User: What surface does this minibinder cover? The target is a tetratricopeptide repeat protein from the Terrabacteria group, possibly a single domain of it.

Target: IRKIKVWMYVKMRAGDYSAIADVHRDAGNMDEALAYYEKGLKAIQKACGKDSAYTAVFLCDIGDTYKKTEDYEKAMEHYRQALKIQEHNGSDLTWSYIRIARIYDAQKEYETADS

Starting binder: MSEKEEEREELEEMAETLSEILKEIDEIERKLGSGSSDSVRRLFRVYRQVKAVYNEVLRELNA

A model of the two together, with the target as the first chain:
Amino acid sequence: IRKIKVWMYVKMRAGDYSAIADVHRDAGNMDEALAYYEKGLKAIQKACGKDSAYTAVFLCDIGDTYKKTEDYEKAMEHYRQALKIQEHNGSDLTWSYIRIARIYDAQKEYETADS
Amino acid sequence: MSEKEEEREELEEMAETLSEILKEIDEIERKLGSGSSDSVRRLFRVYRQVKAVYNEVLRELNA
Repeated sequence: IRKIKVWMYVKMRAGDYSAIADVHRDAGNMDEALAYYEKGLKAIQKACGKDSAYTAVFLCDIGDTYKKTEDYEKAMEHYRQALKIQEHNGSDLTWSYIRIARIYDAQKEYETADS
Repeated sequence: MSEKEEEREELEEMAETLSEILKEIDEIERKLGSGSSDSVRRLFRVYRQVKAVYNEVLRELNA
């Protein structure tokens, strides 16, 4: 197997872990979902590099999972990492900005309810 | 390391990893049962895909 084929295999493996993680997230198994998204993140970083658009997709998935568990600090941390990659690559920033804005809205409503 | 030895080591690593992925999907199916969501349908497609690649890797290792 040539280096190009190995790269494609590692990228495929990242997708396999993502598919497993998606099922866990839909089932409410957030800890398992995070574990598999992290496996996918490591695989995609190895295949495509830390600054690839694919890496940003995994960071957003991890952030979305933390948002569902209301860990807004960790959700924001991962969204900002994804945004930084997308800015570096010249990628579309729209969805990252929407995700960040939704965290601010969720925190704002939480504070209003406490008042 | 020769190109042939490197290729065999990669095939062995692929077989091990693919086997682990198949086991994980089997565990999920057993625990969660069948579902109708898009994520479960995607996982079944991934399972068939992984199994096909795994069988091909085993054929090359045992050729």

Expert: The binder's two helices cover a mostly helical face of the target. Its middle is the nonpolar patch of A19, I20 and V23, bordered by acidic D16, D22 and D26, with Y9, R13 and Y17 toward one end. Every structure and outcome here is computed, and none has been measured.

User: Binder T17, in the first helix, rests against target R13. What does T17Y do?

Expert: Predicted affinity is much higher. The tyrosine packs against target Y9, R13 and Y17 and hydrogen-bonds to D16. A large ring with a polar tip probably suits this mix of aromatic and charged neighbors, outweighing the contacts that binder L11 and M14 lose with target I1. This variant becomes the parent, the design that new substitutions are added to and compared with.

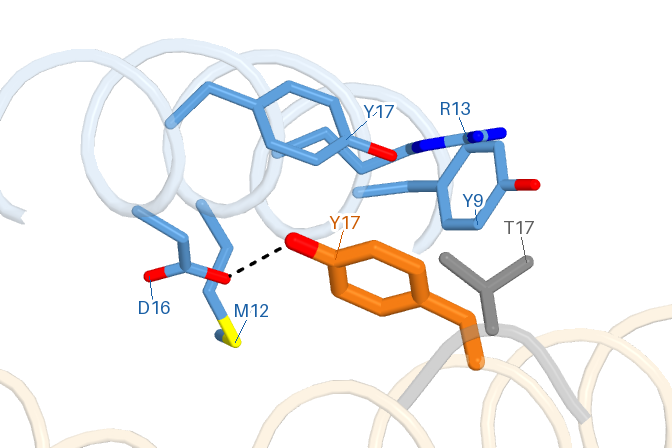
T17Y is shown with target Y9, M12, R13, D16 and Y17, the old side chain in gray, the new in orange and target residues in blue. These views use one predicted model apiece and draw its polar contacts as dashes; the discussion ignores those that don't recur across predictions.

User: What about R8E with S39D? Binder R8 has no steady contact, while S39 touches target D22 and V23 and hydrogen-bonds to D26.

Expert: The pair is predicted to destabilize the complex severely, leaving no reliable pose. An aspartate beside target D22 and D26 would plausibly be repelled, though R8E may also contribute.

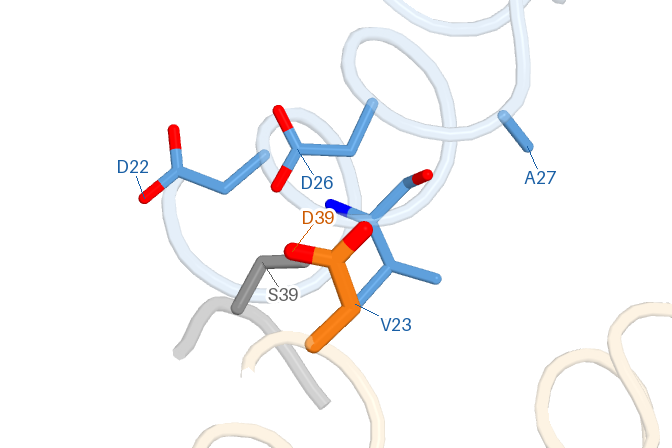
S39D, laid onto the parent's pose, appears with target D22, V23, D26 and A27.

User: In the second helix, binder V53 packs against target M12. How does V53I fare?

Expert: It is predicted to bind worse. Although larger, isoleucine only grazes M12, and binder I21 loses contact with target I20. Its shape may fit this spot less well.

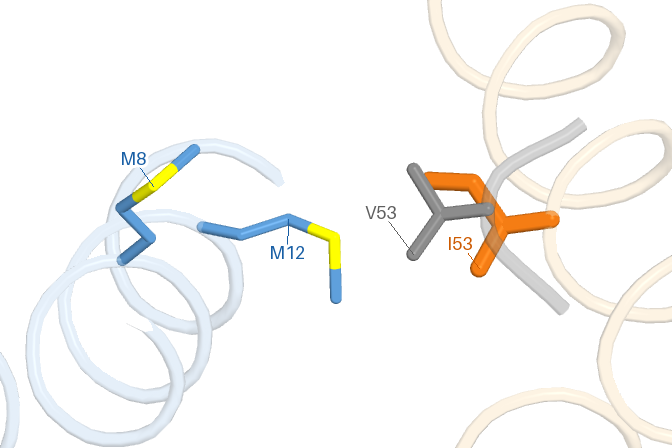
V53I is drawn beside target M8 and M12.

User: And S39A, replacing the serine that hydrogen-bonds to target D26?

Expert: Predicted binding is far weaker. Alanine still touches target D22 and V23 but cannot make the bond to D26, which suggests that the hydroxyl is what matters.

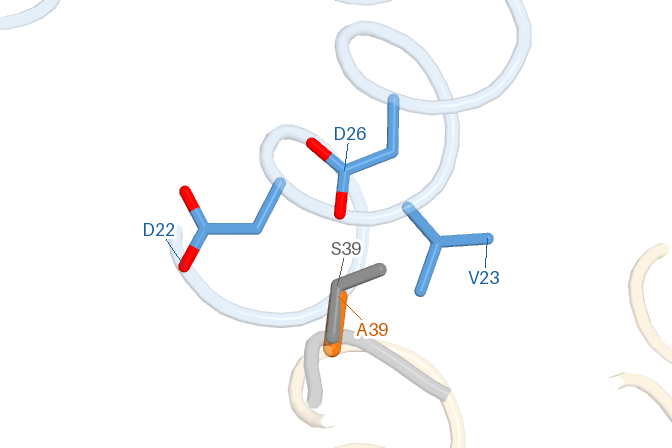
S39A is shown with target D22, V23 and D26.

User: Suppose E6A, E13Q, I21F and L32V come together. Binder E6 forms a salt bridge with target R2, E13 brushes Y9, I21 packs on Y17 and I20, and L32 on V23 and A27.

Expert: The set is expected to hurt greatly, and no dependable pose emerges. Phenylalanine might crowd target I20 and valine might fall short of A27, but their effects cannot be separated from the rest.

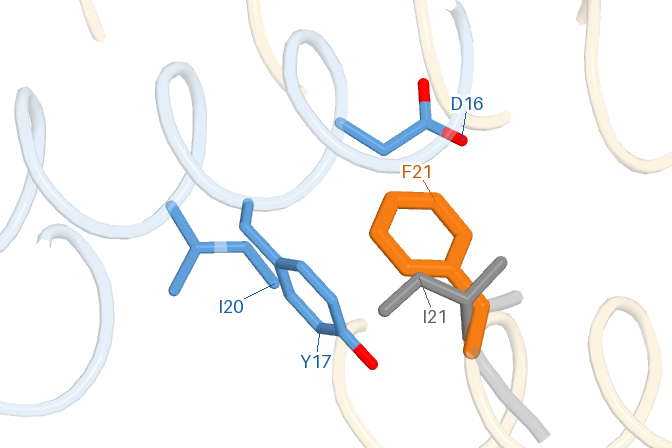
I21F appears among target D16, Y17 and I20.

User: Binder E7 only skims target R2 in the parent. What happens with E7D?

Expert: Predicted affinity is essentially unchanged. Aspartate forms a salt bridge with R2, but an ion pair at the edge of the site may gain little over contact with water. The parent keeps E7.

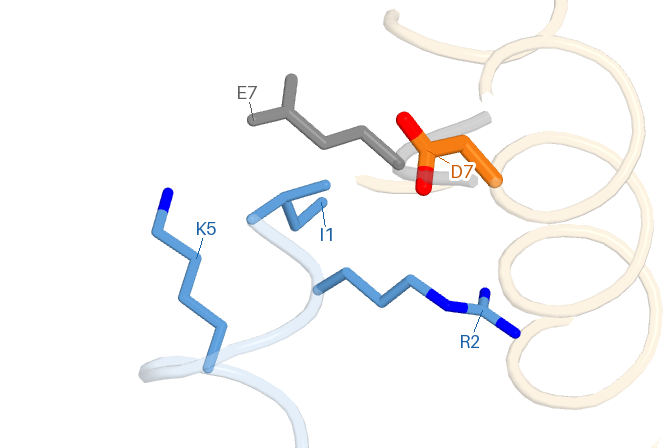
E7D is drawn with target I1, R2 and K5.

User: How about E7F with V46F? Besides E7's light touch on target R2, binder V46 lies against target D16 and A19.

Expert: This variant is predicted to bind much worse and has no trustworthy pose. Valine sits close to the target helix, where a phenyl ring may not fit, although E7F could share the blame.

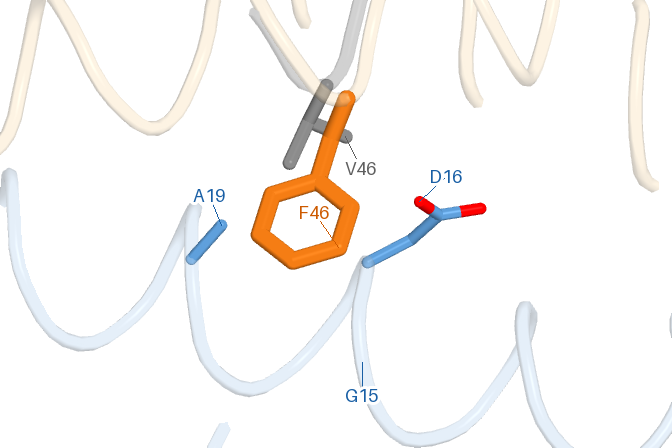
V46F is shown next to target G15, D16 and A19.

User: Take Y17I with I28Y. Binder Y17 contacts target Y9, R13, D16 and Y17, and binder I28 packs on target I20.

Expert: Predicted binding is far weaker, and the binder cannot be placed with confidence. Isoleucine gives up the ring and hydroxyl at 17, a likely cost given T17Y. The tyrosine at 28 may add crowding.

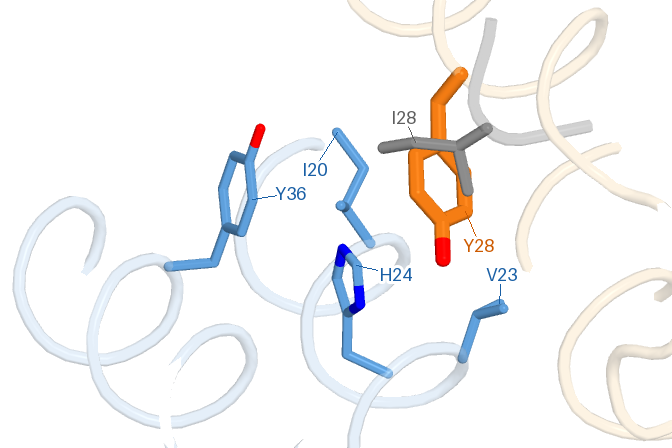
I28Y appears with target I20, V23, H24 and Y36.

User: Binder R42 hydrogen-bonds to target S18, packs on A19 and pairs with D22. What does R42K do?

Expert: It is predicted to destabilize the complex considerably. Lysine keeps the salt bridge and the A19 contact but loses the bond to S18, and binder I21 comes away from target I20. Charge alone seems insufficient, perhaps because arginine's broad tip can reach several partners at once.

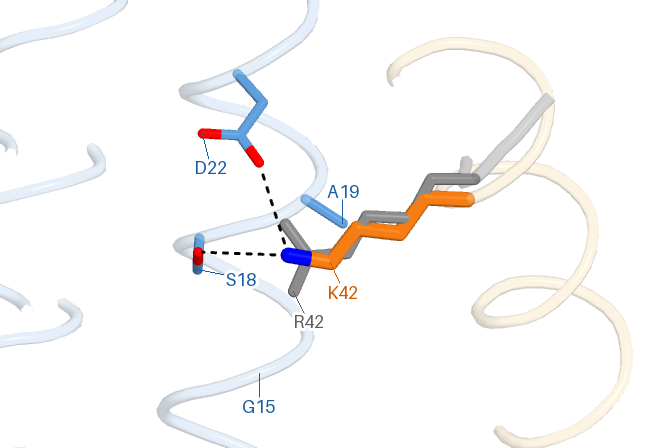
R42K is drawn with target G15, S18, A19 and D22.

User: What of E6Q, E7W, Y17D and L32R? Binder E6 pairs with target R2, E7 grazes it, Y17 fills the site around target R13, and L32 covers V23 and A27.

Expert: Predicted affinity is much lower, and the binder shifts. Its Q6 touches target V6, W7 lies across I4, K5, V6 and Y9, and D17 pairs with R13 and K39 and hydrogen-bonds to target Y17. Binder R32 finds no steady partner, while M14, I21 and I25 lose nonpolar contacts. The new salt bridges apparently cannot replace that packing.

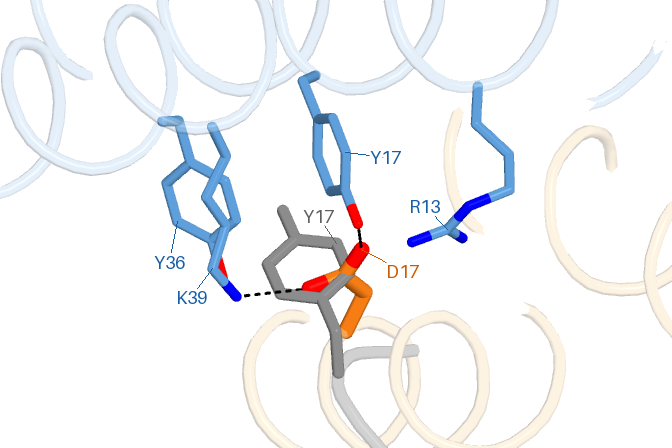
Y17D is shown with target R13, Y17, Y36 and K39, with the old binder laid onto the new pose.

User: Consider E7V, M14F, R42Y and L43Y. Binder E7 brushes target R2, M14 packs on Y9, R42 engages S18, A19 and D22, and L43 sits on A19, I20 and V23.

Expert: Together they are expected to hurt badly, with no credible pose. Losing the arginine's polar bonds and adding bulk over the central patch are both plausible causes.

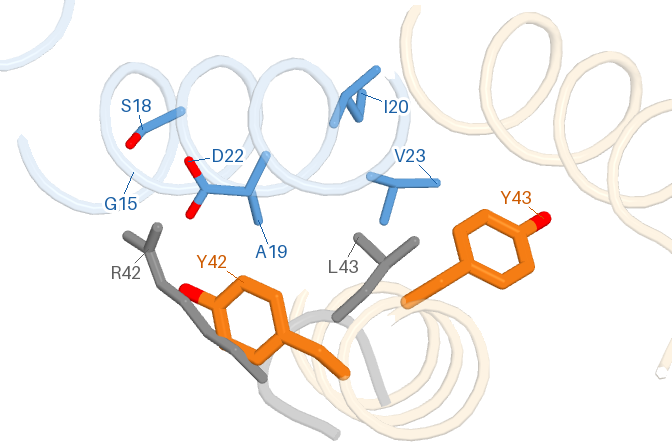
L43Y and R42Y appear with target G15, S18, A19, I20, D22 and V23.

User: And L43Y alone, at that leucine on target A19, I20 and V23?

Expert: Predicted binding is far weaker, again without a reliable pose. This substitution is therefore enough by itself to disrupt the modelled complex, probably because tyrosine is too long and polar for the snug nonpolar center.

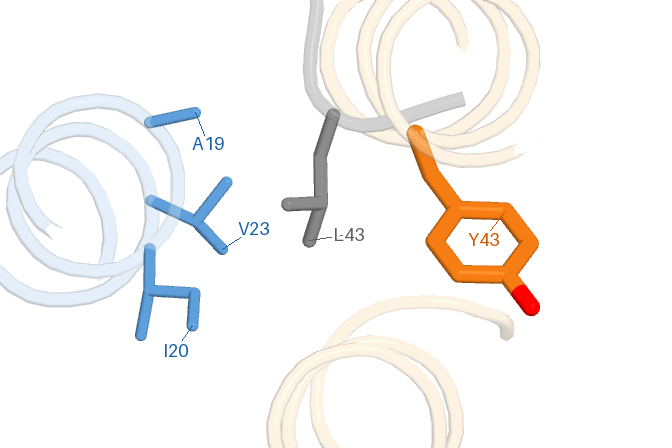
L43Y, laid onto the parent's pose, is drawn with target A19, I20 and V23.

User: Neither binder E29 nor E60 touches the target steadily. What do E29I and E60Q do?

Expert: They are predicted to stabilize the complex. Binder Q60 packs on target I1 and hydrogen-bonds to the backbone of R2, while I29 has no steady partner. The new contacts may help, as may removing negative charge near an acidic face, but neither substitution can be credited alone. Both enter the parent.

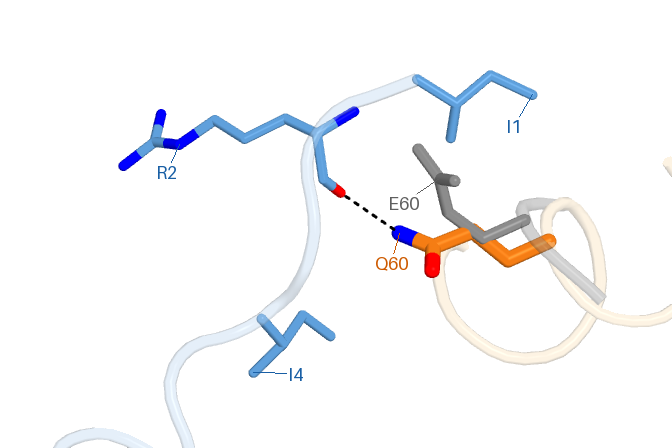
E60Q is shown beside target I1, R2 and I4.

User: In this parent, binder I28 packs on target I20 and V23. How does I28L fare?

Expert: Predicted affinity is much lower, and no confident placement results. Leucine is the same size but branches differently, so shape may matter in this setting. The contacts offer no firm explanation.

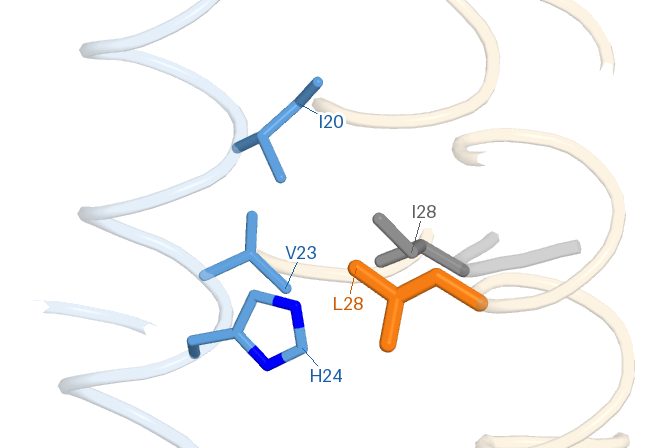
I28L appears with target I20, V23 and H24.

User: What about E7W, I21Y, E24V and V46I? Binder E7 now pairs with target K3, I21 packs on Y17 and I20, E24 hydrogen-bonds to Y36, and V46 touches D16 and A19.

Expert: The variant is predicted to bind far worse and lacks a dependable pose. Valine cannot keep the bond to Y36, and larger residues at 21 and 46 may crowd the interface. Which matters most is unresolved.

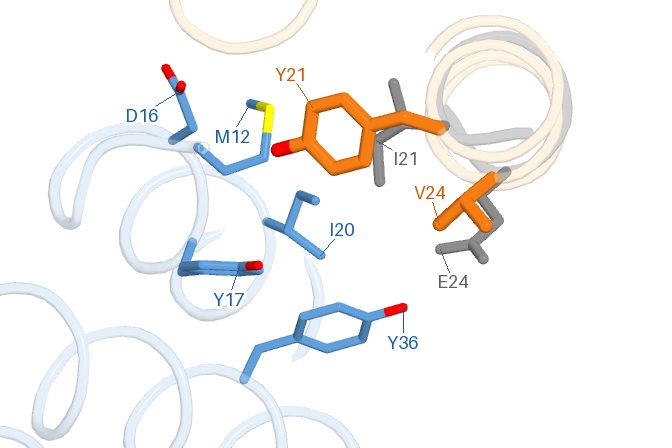
I21Y and E24V are drawn with target M12, D16, Y17, I20 and Y36.

User: Now take E7P, E13D, V40T and R42M. Binder E7 pairs with target K3, E13 and V40 lightly touch Y9 and V23 respectively, and R42 contacts S18, A19 and D22.

Expert: Predicted binding is weaker. Binder D13 and T40 keep their light touches, P7 has no steady contact, and Q60 leaves target I1. Methionine merely grazes A19, so the lost bonds to S18 and D22 are a likely cost. The contacts do not explain why the drop is milder than with R42K.

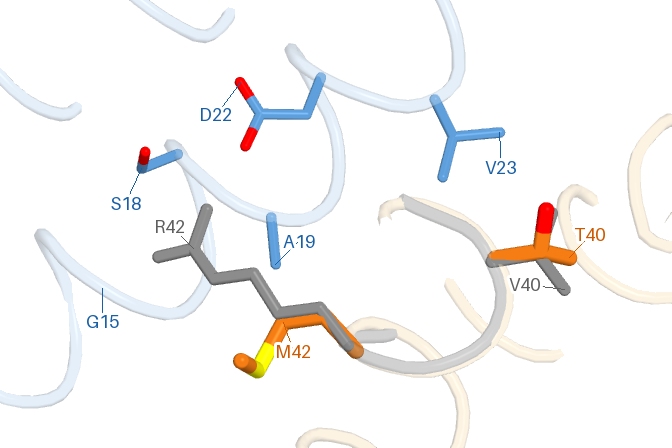
R42M and V40T are shown with target G15, S18, A19, D22 and V23.

User: Binder K31 has no steady partner. What does K31R do?

Expert: Predicted affinity stays about level. Arginine just reaches target H24, while binder I28 loses target V23 and Q60 loses I1. Position 31 seems peripheral, and the parent keeps lysine.

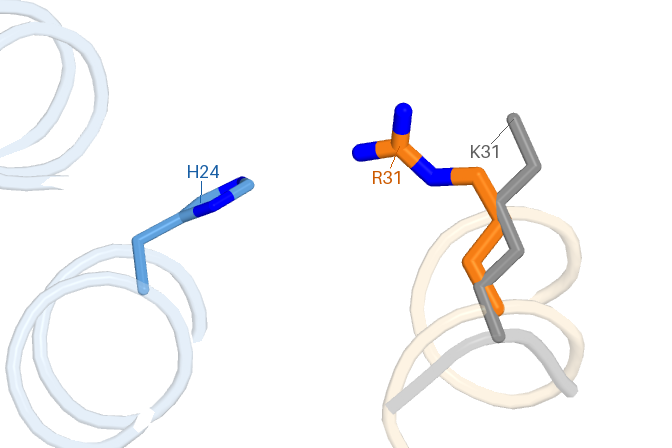
K31R appears beside target H24.

User: What happens with E13D, I28L, L32Y and V53F? Binder E13 skims target Y9, I28 packs on I20 and V23, L32 on V23 and A27, and V53 on M12.

Expert: The combination is expected to help, and all four are kept. Binder Y32 holds target V23 and A27 and adds a hydrogen bond to N29, while F53 reaches Y9 as well as M12. Binder L28 packs on target I20 and H24, and D13 still skims Y9. The aromatic rings plausibly extend the interface at both ends, though neither is tested alone. Since I28L by itself is predicted to hurt greatly, its effect appears to depend on the accompanying substitutions.

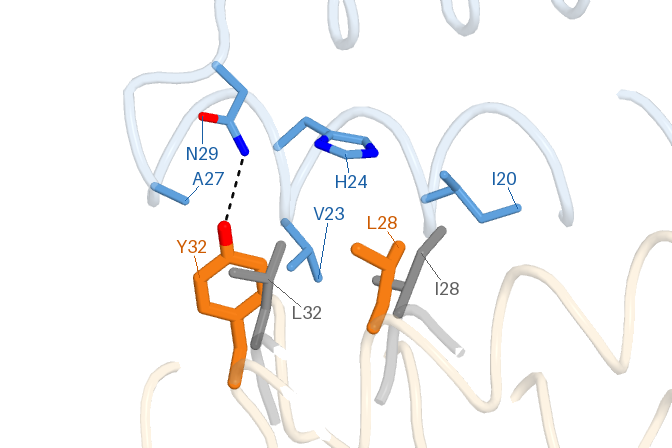
L32Y and I28L are drawn with target I20, V23, H24, A27 and N29.

User: Which design is best overall?

Expert: That last variant, which carries E13D, T17Y, I28L, E29I, L32Y, V53F and E60Q. Its predicted affinity is much higher than that of the starting binder, and its modelled interface is confident, although Q60's contacts do not persist in it.

Final binder: MSEKEEEREELEDMAEYLSEILKEIDELIRKYGSGSSDSVRRLFRVYRQVKAFYNEVLRQLNA

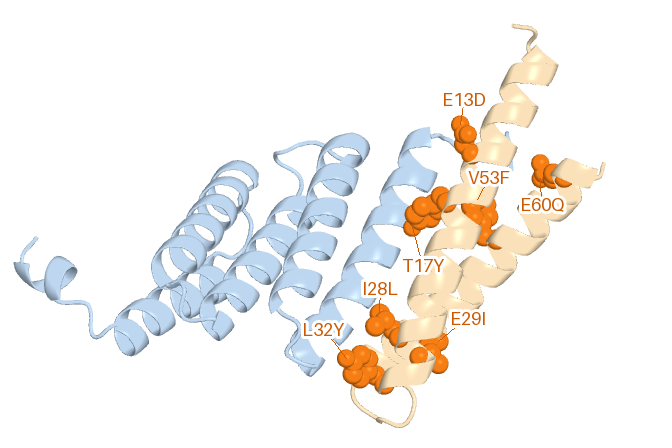
The whole final complex shows the target in pale blue and the binder in pale orange, with side chains that differ from the start as orange spheres.

User: So what does this target want from a binder?

Expert: The predictions favor aliphatic side chains at binder 21, 25, 28, 43 and 46, packed around target A19 and I20. Along the acidic rim they favor serine at binder 39 for target D26, and arginine at 42 for target S18 and D22. The best design also retains binder E24's hydrogen bond to target Y36 and M14's packing on Y9.

Aromatic rings are favored around that center: most clearly tyrosine at binder 17, and, as part of a combination, tyrosine at 32 and phenylalanine at 53. The predictions argue against tyrosine at 43, losing the hydroxyl at 39, replacing R42, and a lone I28L or V53I. Rings at 21, 28 and 46 also look risky, though they appear only alongside other substitutions, and swaps that preserve charge at 7 and 31 offer no predicted gain.